# Mutating a minibinder against a Pseudodesulfovibrio cupin

The target is a cupin from Pseudodesulfovibrio.

Target sequence: MDDLFTHFSSGIIAQGNSIKDAKNLSWNPHPSNAGVSLKHLVTGSETDGRFSVHLVKLDAGAEIGEHVHENHWELHEVAGGDGVCLLEMGITSYGPGDINVLPENIKHYIKAGENGLLLMAKFIPALL

Starting binder: MTIREEFKELRRKFIQMLKSGATKEAARKFYKPLKKFEDKYTDNEYADSAEAMRDFVERVLRR

All structures and effects described here are a structural model's predictions, plausible but untested by experiment.

## Helix 1 and the target's L86 and Y109

Problem: In the binder's first helix, K8 rests against target M89 and I15 against target L86. What happens with the mutations K8W and I15N?

Solution: The predicted effect is negative, and the mutant cannot be placed reliably on the target. Asparagine probably makes a poor partner for the nonpolar L86, though the bulky tryptophan may also interfere. The starting binder remains the parent sequence.

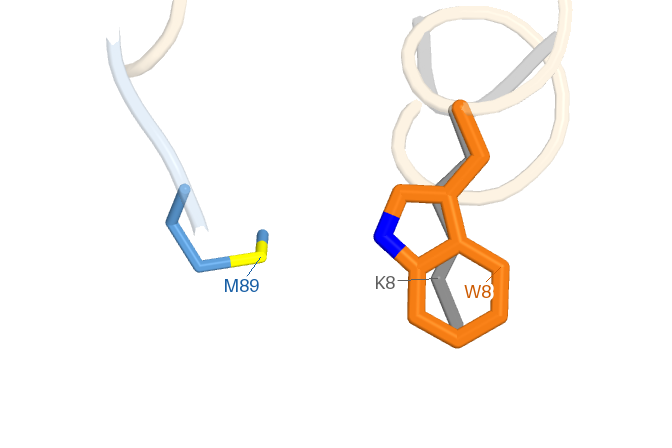
K8W beside target M89, with the old side chain gray, the new one orange and target residues blue. Throughout, dashed lines are the polar contacts of just the one model drawn; the discussion ignores those that don't recur across predictions.

Problem: Binder I15 touches target L86, while D55 in helix 3 only grazes target S93. How does a mutant with I15L and D55K fare?

Solution: It is expected to enhance affinity greatly and becomes the parent sequence. L15 keeps L86 and also reaches target Y109, while K55 still just brushes S93. Leucine branches farther from the backbone than isoleucine, which may improve the fit, but the charge reversal could contribute too.

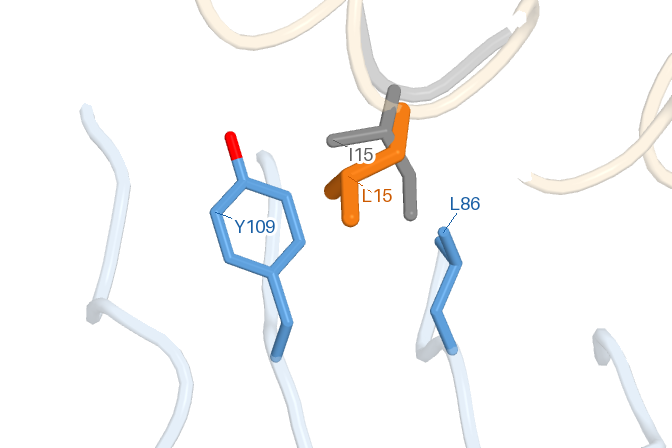
I15L with target L86 and Y109.

Problem: Binder G21, in a loop, lies at the edge of target K111, and K55 skims target S93. What follows from G21D and K55I?

Solution: The predicted effect is negative. Both contacts stay marginal, with no salt bridge from D21 to K111, so they leave the result unexplained. The loop may prefer glycine's flexibility.

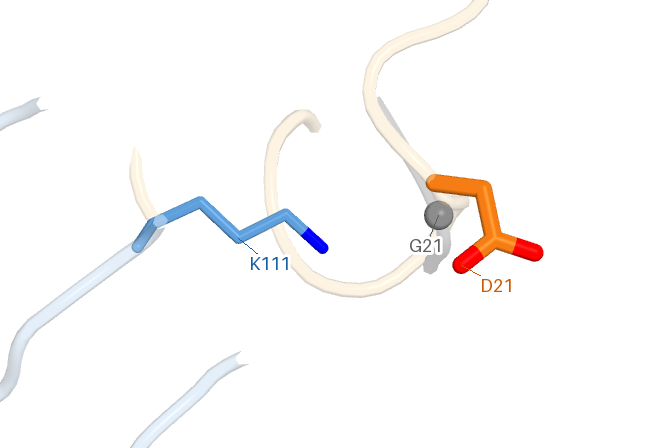
G21D near target K111.

Problem: Binder L15, L18 and K19 all meet target Y109. Both leucines also touch target L86, and L18 lies against target K111, hydrogen-bonding to it through the backbone. What do L15F, L18I and K19L do?

Solution: Expected affinity falls sharply, and no dependable binding arrangement emerges. All three replacements are hydrophobic, which suggests that this patch needs particular shapes as well as nonpolar surface.

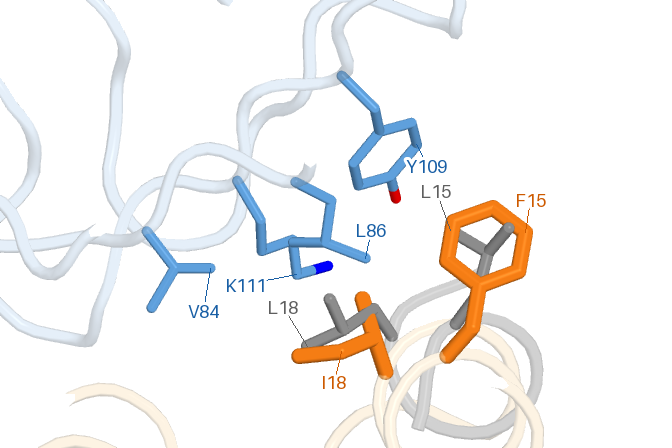
L18I and L15F with target V84, L86, Y109 and K111.

## Around the target's M89 and I91

Problem: Binder R4 leans on target M89, and M53 in helix 3 on target I91. How does the interface respond to R4W and M53F?

Solution: The predicted effect is strongly negative. W4 finds no lasting partner, F53 meets target L86, and the binder shifts. Its E45 and S49 now engage M89, but K8 loses that residue, F14 loses target V84, and L18 loses its hydrogen bond. A rigid ring at 53 may push the helices out of position.

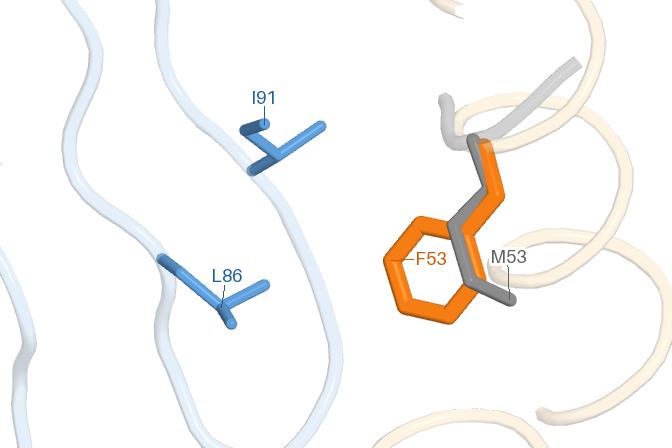
M53F with target L86 and I91, the old binder laid onto the new pose.

Problem: Binder F7 touches target M89, and R59 touches target D82. Binder R11 forms a salt bridge with target E66 and hydrogen bonds to the backbone of target L87 and E88. What about F7Y, R11S and R59K?

Solution: These are expected to reduce affinity greatly. Y7 and S11 make only faint contact around target I91, and binder R4 and K8 leave M89. New salt bridges, from K59 to D82 and binder K19 to E66, do not compensate. Serine is probably too short to replace arginine's network.

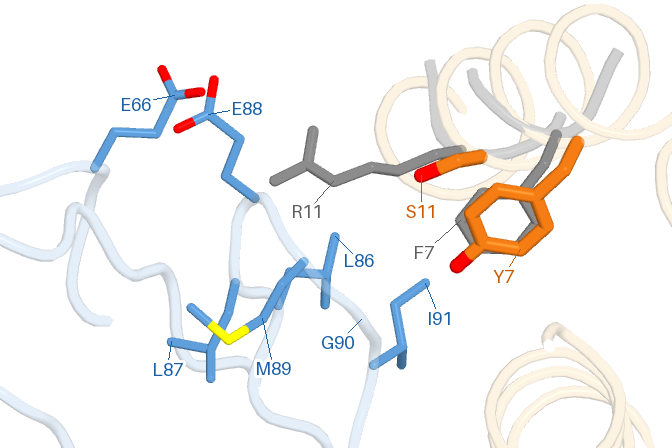
R11S and F7Y with target E66, L86 to G90, and I91.

Problem: Besides R11's polar links, the parent sequence has A52 against target I91, T92 and S93, and F56 across target G83, V84, K111 and G113. What comes of R11Q, A52G and F56Y?

Solution: A large negative effect is predicted, with the binder's position left uncertain. Glutamine lacks arginine's charge, glycine removes a contacting methyl group, and tyrosine adds a hydroxyl that needs a partner. Any of these could be responsible.

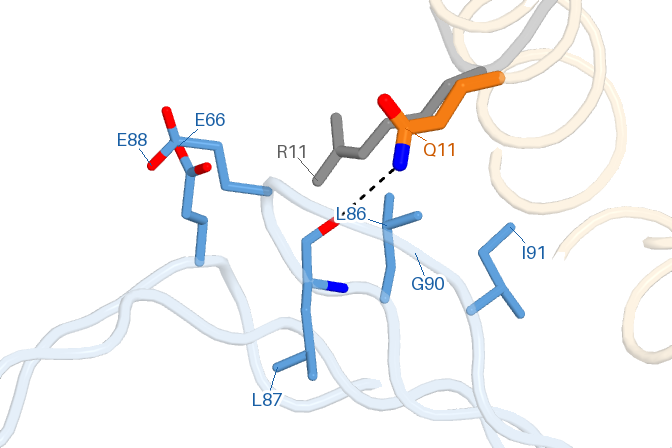
R11Q with target E66, L86, L87, E88, G90 and I91.

Problem: Binder A26 in helix 2 has no persistent target contact, while Y46 in a loop touches target M89. What is the effect of A26G and Y46F?

Solution: The predicted effect is positive, and both mutations enter the parent sequence. G26 stays off the interface and F46 keeps M89. A ring without a hydroxyl may suit methionine better, though the contacts show no clear cause.

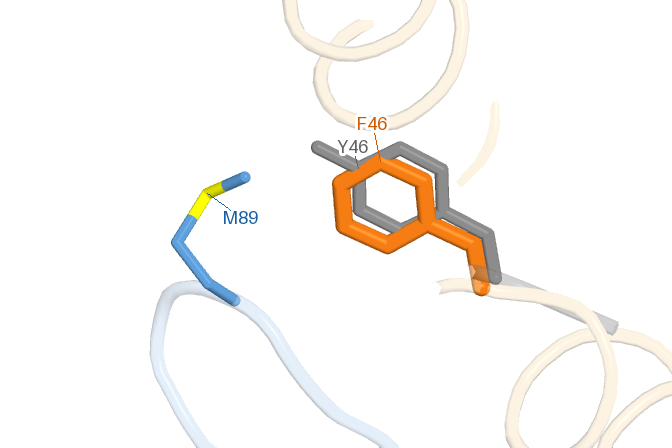
Y46F beside target M89.

## Along helices 1 and 3

Problem: Binder K19 lies against target Y109, while M17 and S20 make no regular contact with the target. How do M17F, K19E and S20K perform together?

Solution: They are expected to reduce affinity substantially. E19 still touches Y109 and the other two remain off the interface, so the contacts do not explain the loss.

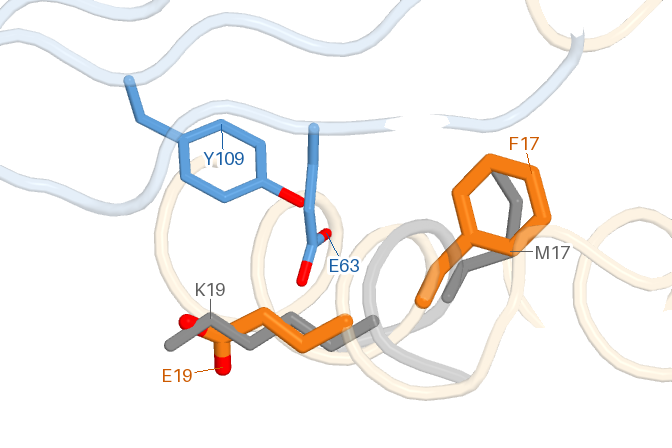
K19E and M17F with target E63 and Y109.

Problem: Binder R11 hydrogen-bonds to the backbone of target L87 and E88, and L18 nestles among target L86, Y109 and K111. What if they become R11A and L18N?

Solution: The predicted effect is strongly negative, and no trustworthy complex results. Alanine cannot supply the side-chain hydrogen bonds, and asparagine brings a polar amide to largely nonpolar surface, so two anchors are probably weakened at once.

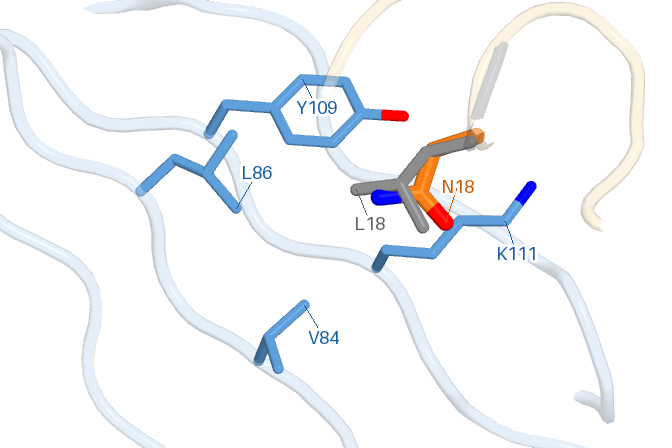
L18N with target V84, L86, Y109 and K111, the mutant laid onto the earlier design's pose.

Problem: Binder K8 touches target M89, D48 grazes target I91, and the terminal R63 forms a salt bridge with target E114. Where do K8V, D48L and R63N lead?

Solution: Expected affinity declines. V8 retains M89, L48 still hardly reaches I91, and N63 hydrogen-bonds to E114. Trading a charge pair for a neutral bond may account for some of the cost.

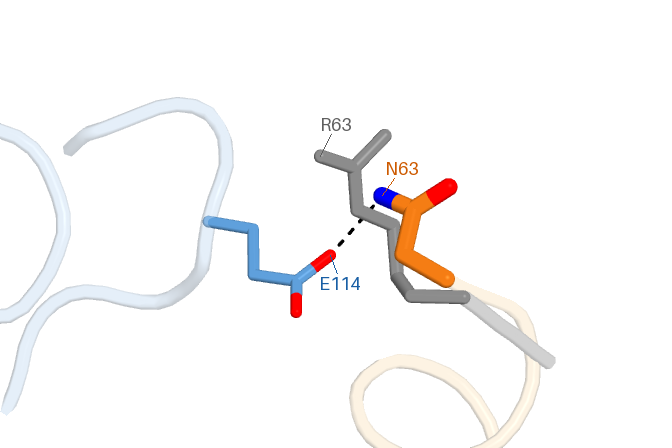
R63N beside target E114.

Problem: Binder F7 covers target M89, G90 and I91, and A52 fits against target I91, T92 and S93. What do F7Q and A52S bring?

Solution: They bring a steep drop in predicted affinity and no well-defined placement. Both put polar groups beside I91, where the cost of shedding water may go unrepaid.

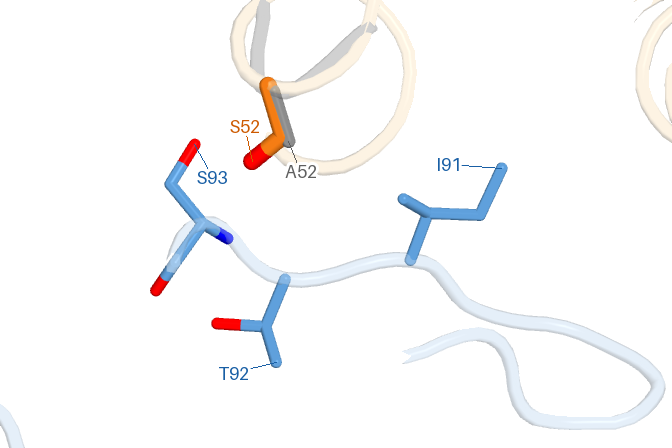
A52S with target I91, T92 and S93, the mutant laid onto the earlier design's pose.

Problem: Binder L15 spans target L86 and Y109, and R59 forms a salt bridge with target D82. What results from L15G and R59Y?

Solution: The predicted effect is large and negative. G15 scarcely meets L86, and Y59 turns to target E114. Binder R11 gains target I91 but loses its hydrogen bond to target E88, and binder F56 leaves target G83. Lost hydrophobic packing and a lost charge pair are both plausible causes.

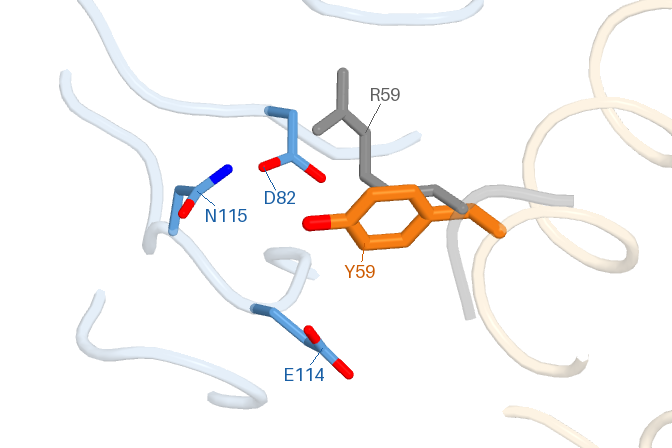
R59Y with target D82, E114 and N115.

## The target's V84 to I91 stretch and its flanks

Problem: Binder F14 bridges target V84, L86 and I91, with K19 against target Y109. How does a mutant carrying F14I and K19G behave?

Solution: It is expected to reduce affinity markedly. I14 keeps only L86, and the backbone of G19 hydrogen-bonds to target K111. The binder shifts, its L18 moving from K111 to V84 and its R4 and K8 leaving target M89. Isoleucine probably cannot span the surface that the ring covers.

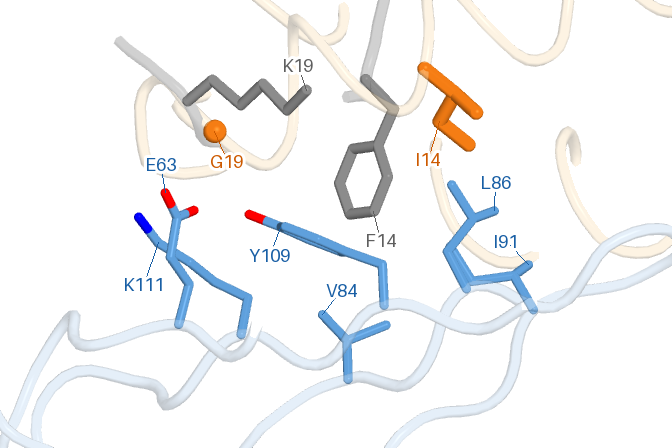
F14I and K19G with target E63, V84, L86, I91, Y109 and K111.

Problem: Binder K19 touches target Y109, and F46 touches target M89. What happens with tyrosine at both, K19Y and F46Y?

Solution: A strongly negative effect is predicted, although Y19 keeps Y109 and adds target E63, and Y46 keeps M89. The restored hydroxyl at 46 may matter, consistent with the earlier Y46F mutant, but neither comparison isolates it.

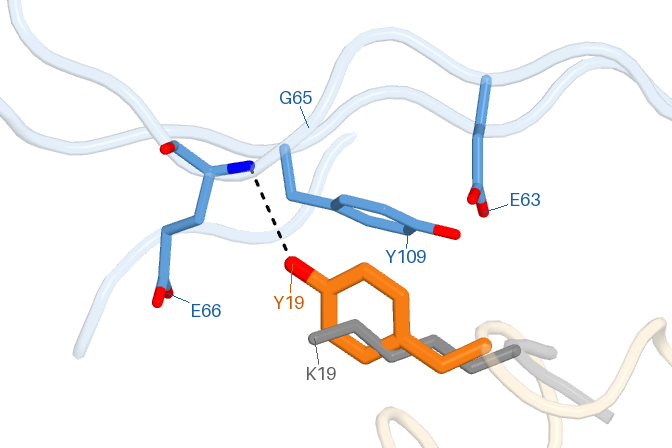
K19Y with target E63, G65, E66 and Y109.

Problem: Binder R4 rests on target M89, while R11 lies along target L86 and E88 and bonds to the backbone of target L87 and E88. What do R4K and R11G change?

Solution: Predicted affinity is far lower. G11 only brushes L86, and binder K4, F7, K8 and F46 all lose M89. Since every mutant replacing R11 fares much worse, this arginine may hold the target loop against the binder, though it is never changed alone.

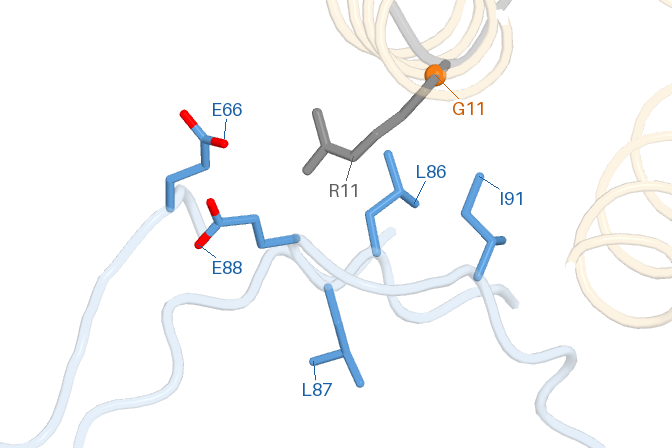
R11G with target E66, L86, L87, E88 and I91.

Problem: Binder A22, in a loop, grazes target K111, and A52 sits against target I91, T92 and S93. What follows from A22L and A52S?

Solution: The predicted effect is strongly negative. L22 contacts K111 and S52 hydrogen-bonds to the backbone of I91, but the binder moves. Its K19 gains a salt bridge with target E63, while R4 and K8 lose target M89 and F14 loses target V84. The new contacts seem to come at the expense of the original fit.

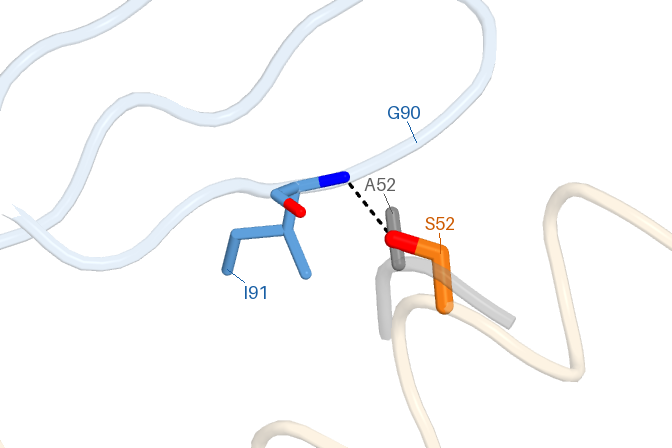
A52S with target G90 and I91, the old binder laid onto the new pose.

Problem: Binder I3 has no stable target contact, K19 touches target Y109, and M53 touches target I91. How do I3L, K19E and M53A fare?

Solution: They are expected to enhance affinity, and all three join the parent sequence. L3 stays off the interface, A53 only skims I91, and E19 keeps Y109 while approaching the like-charged target E66. These contacts do not explain the gain. K19E also appears in a much poorer mutant, so its companions probably matter.

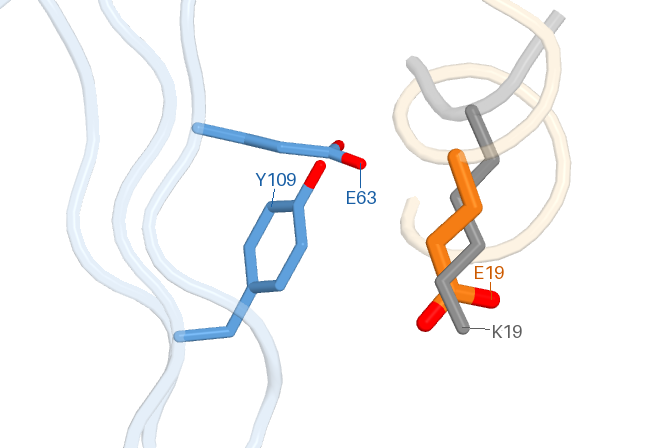
K19E with target E63 and Y109.

Problem: Binder K8 meets target M89, and F56 covers target G83, V84 and G113. What is the effect of K8E and F56H?

Solution: The predicted effect is negative. E8 keeps M89, but H56 retains only V84. The smaller, more polar ring probably covers the flat, glycine-rich surface less well, and the added negative charge may also cost something.

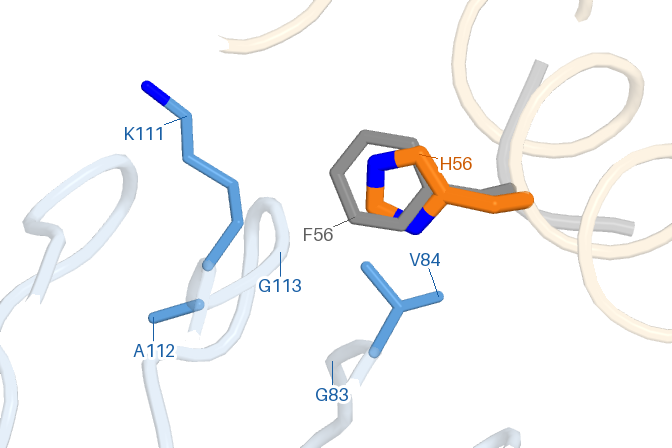
F56H with target G83, V84, K111, A112 and G113.

## The whole interface

The best design carries I3L, I15L, K19E, A26G, Y46F, M53A and D55K, and is expected to bind far better than the starting binder, with a confidently predicted interface.

Final binder: MTLREEFKELRRKFLQMLESGATKEGARKFYKPLKKFEDKYTDNEFADSAEAARKFVERVLRR

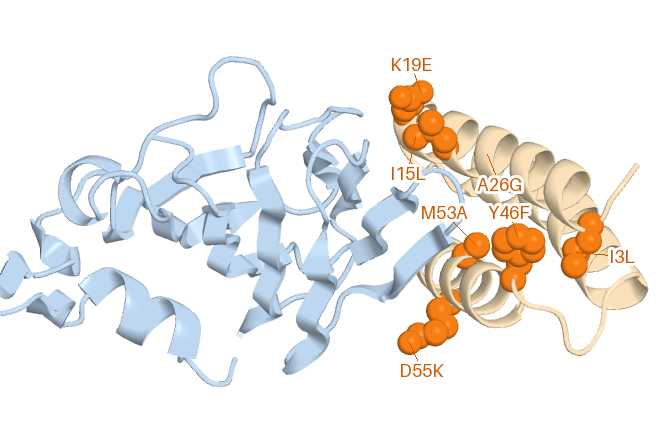
The final complex, with the target pale blue, the binder pale orange and the side chains that differ from the start as orange spheres.

Because mutations always come in groups, preferences at single positions are inferences. The predictions favor a hydrophobic center, with binder F14 across target V84, L86 and I91, and leucines at 15 and 18 against target L86 and Y109. They favor phenylalanines at 7 and 46 around target M89, flanked by binder R4 and K8, and another at 56 over target G83, V84 and G113. Binder position 52 appears to need alanine, beside S49 and its hydrogen bond to the backbone of target I91.

Among polar contacts, the predictions favor binder R11 reaching target E66 and the backbone of L87 and E88, with binder R59 and R63 facing target D82 and E114. They disfavor shortening R11, making the hydrophobic contacts smaller or more polar, placing rings at 15 or 53, and gaining peripheral contacts that pull the binder away from target M89.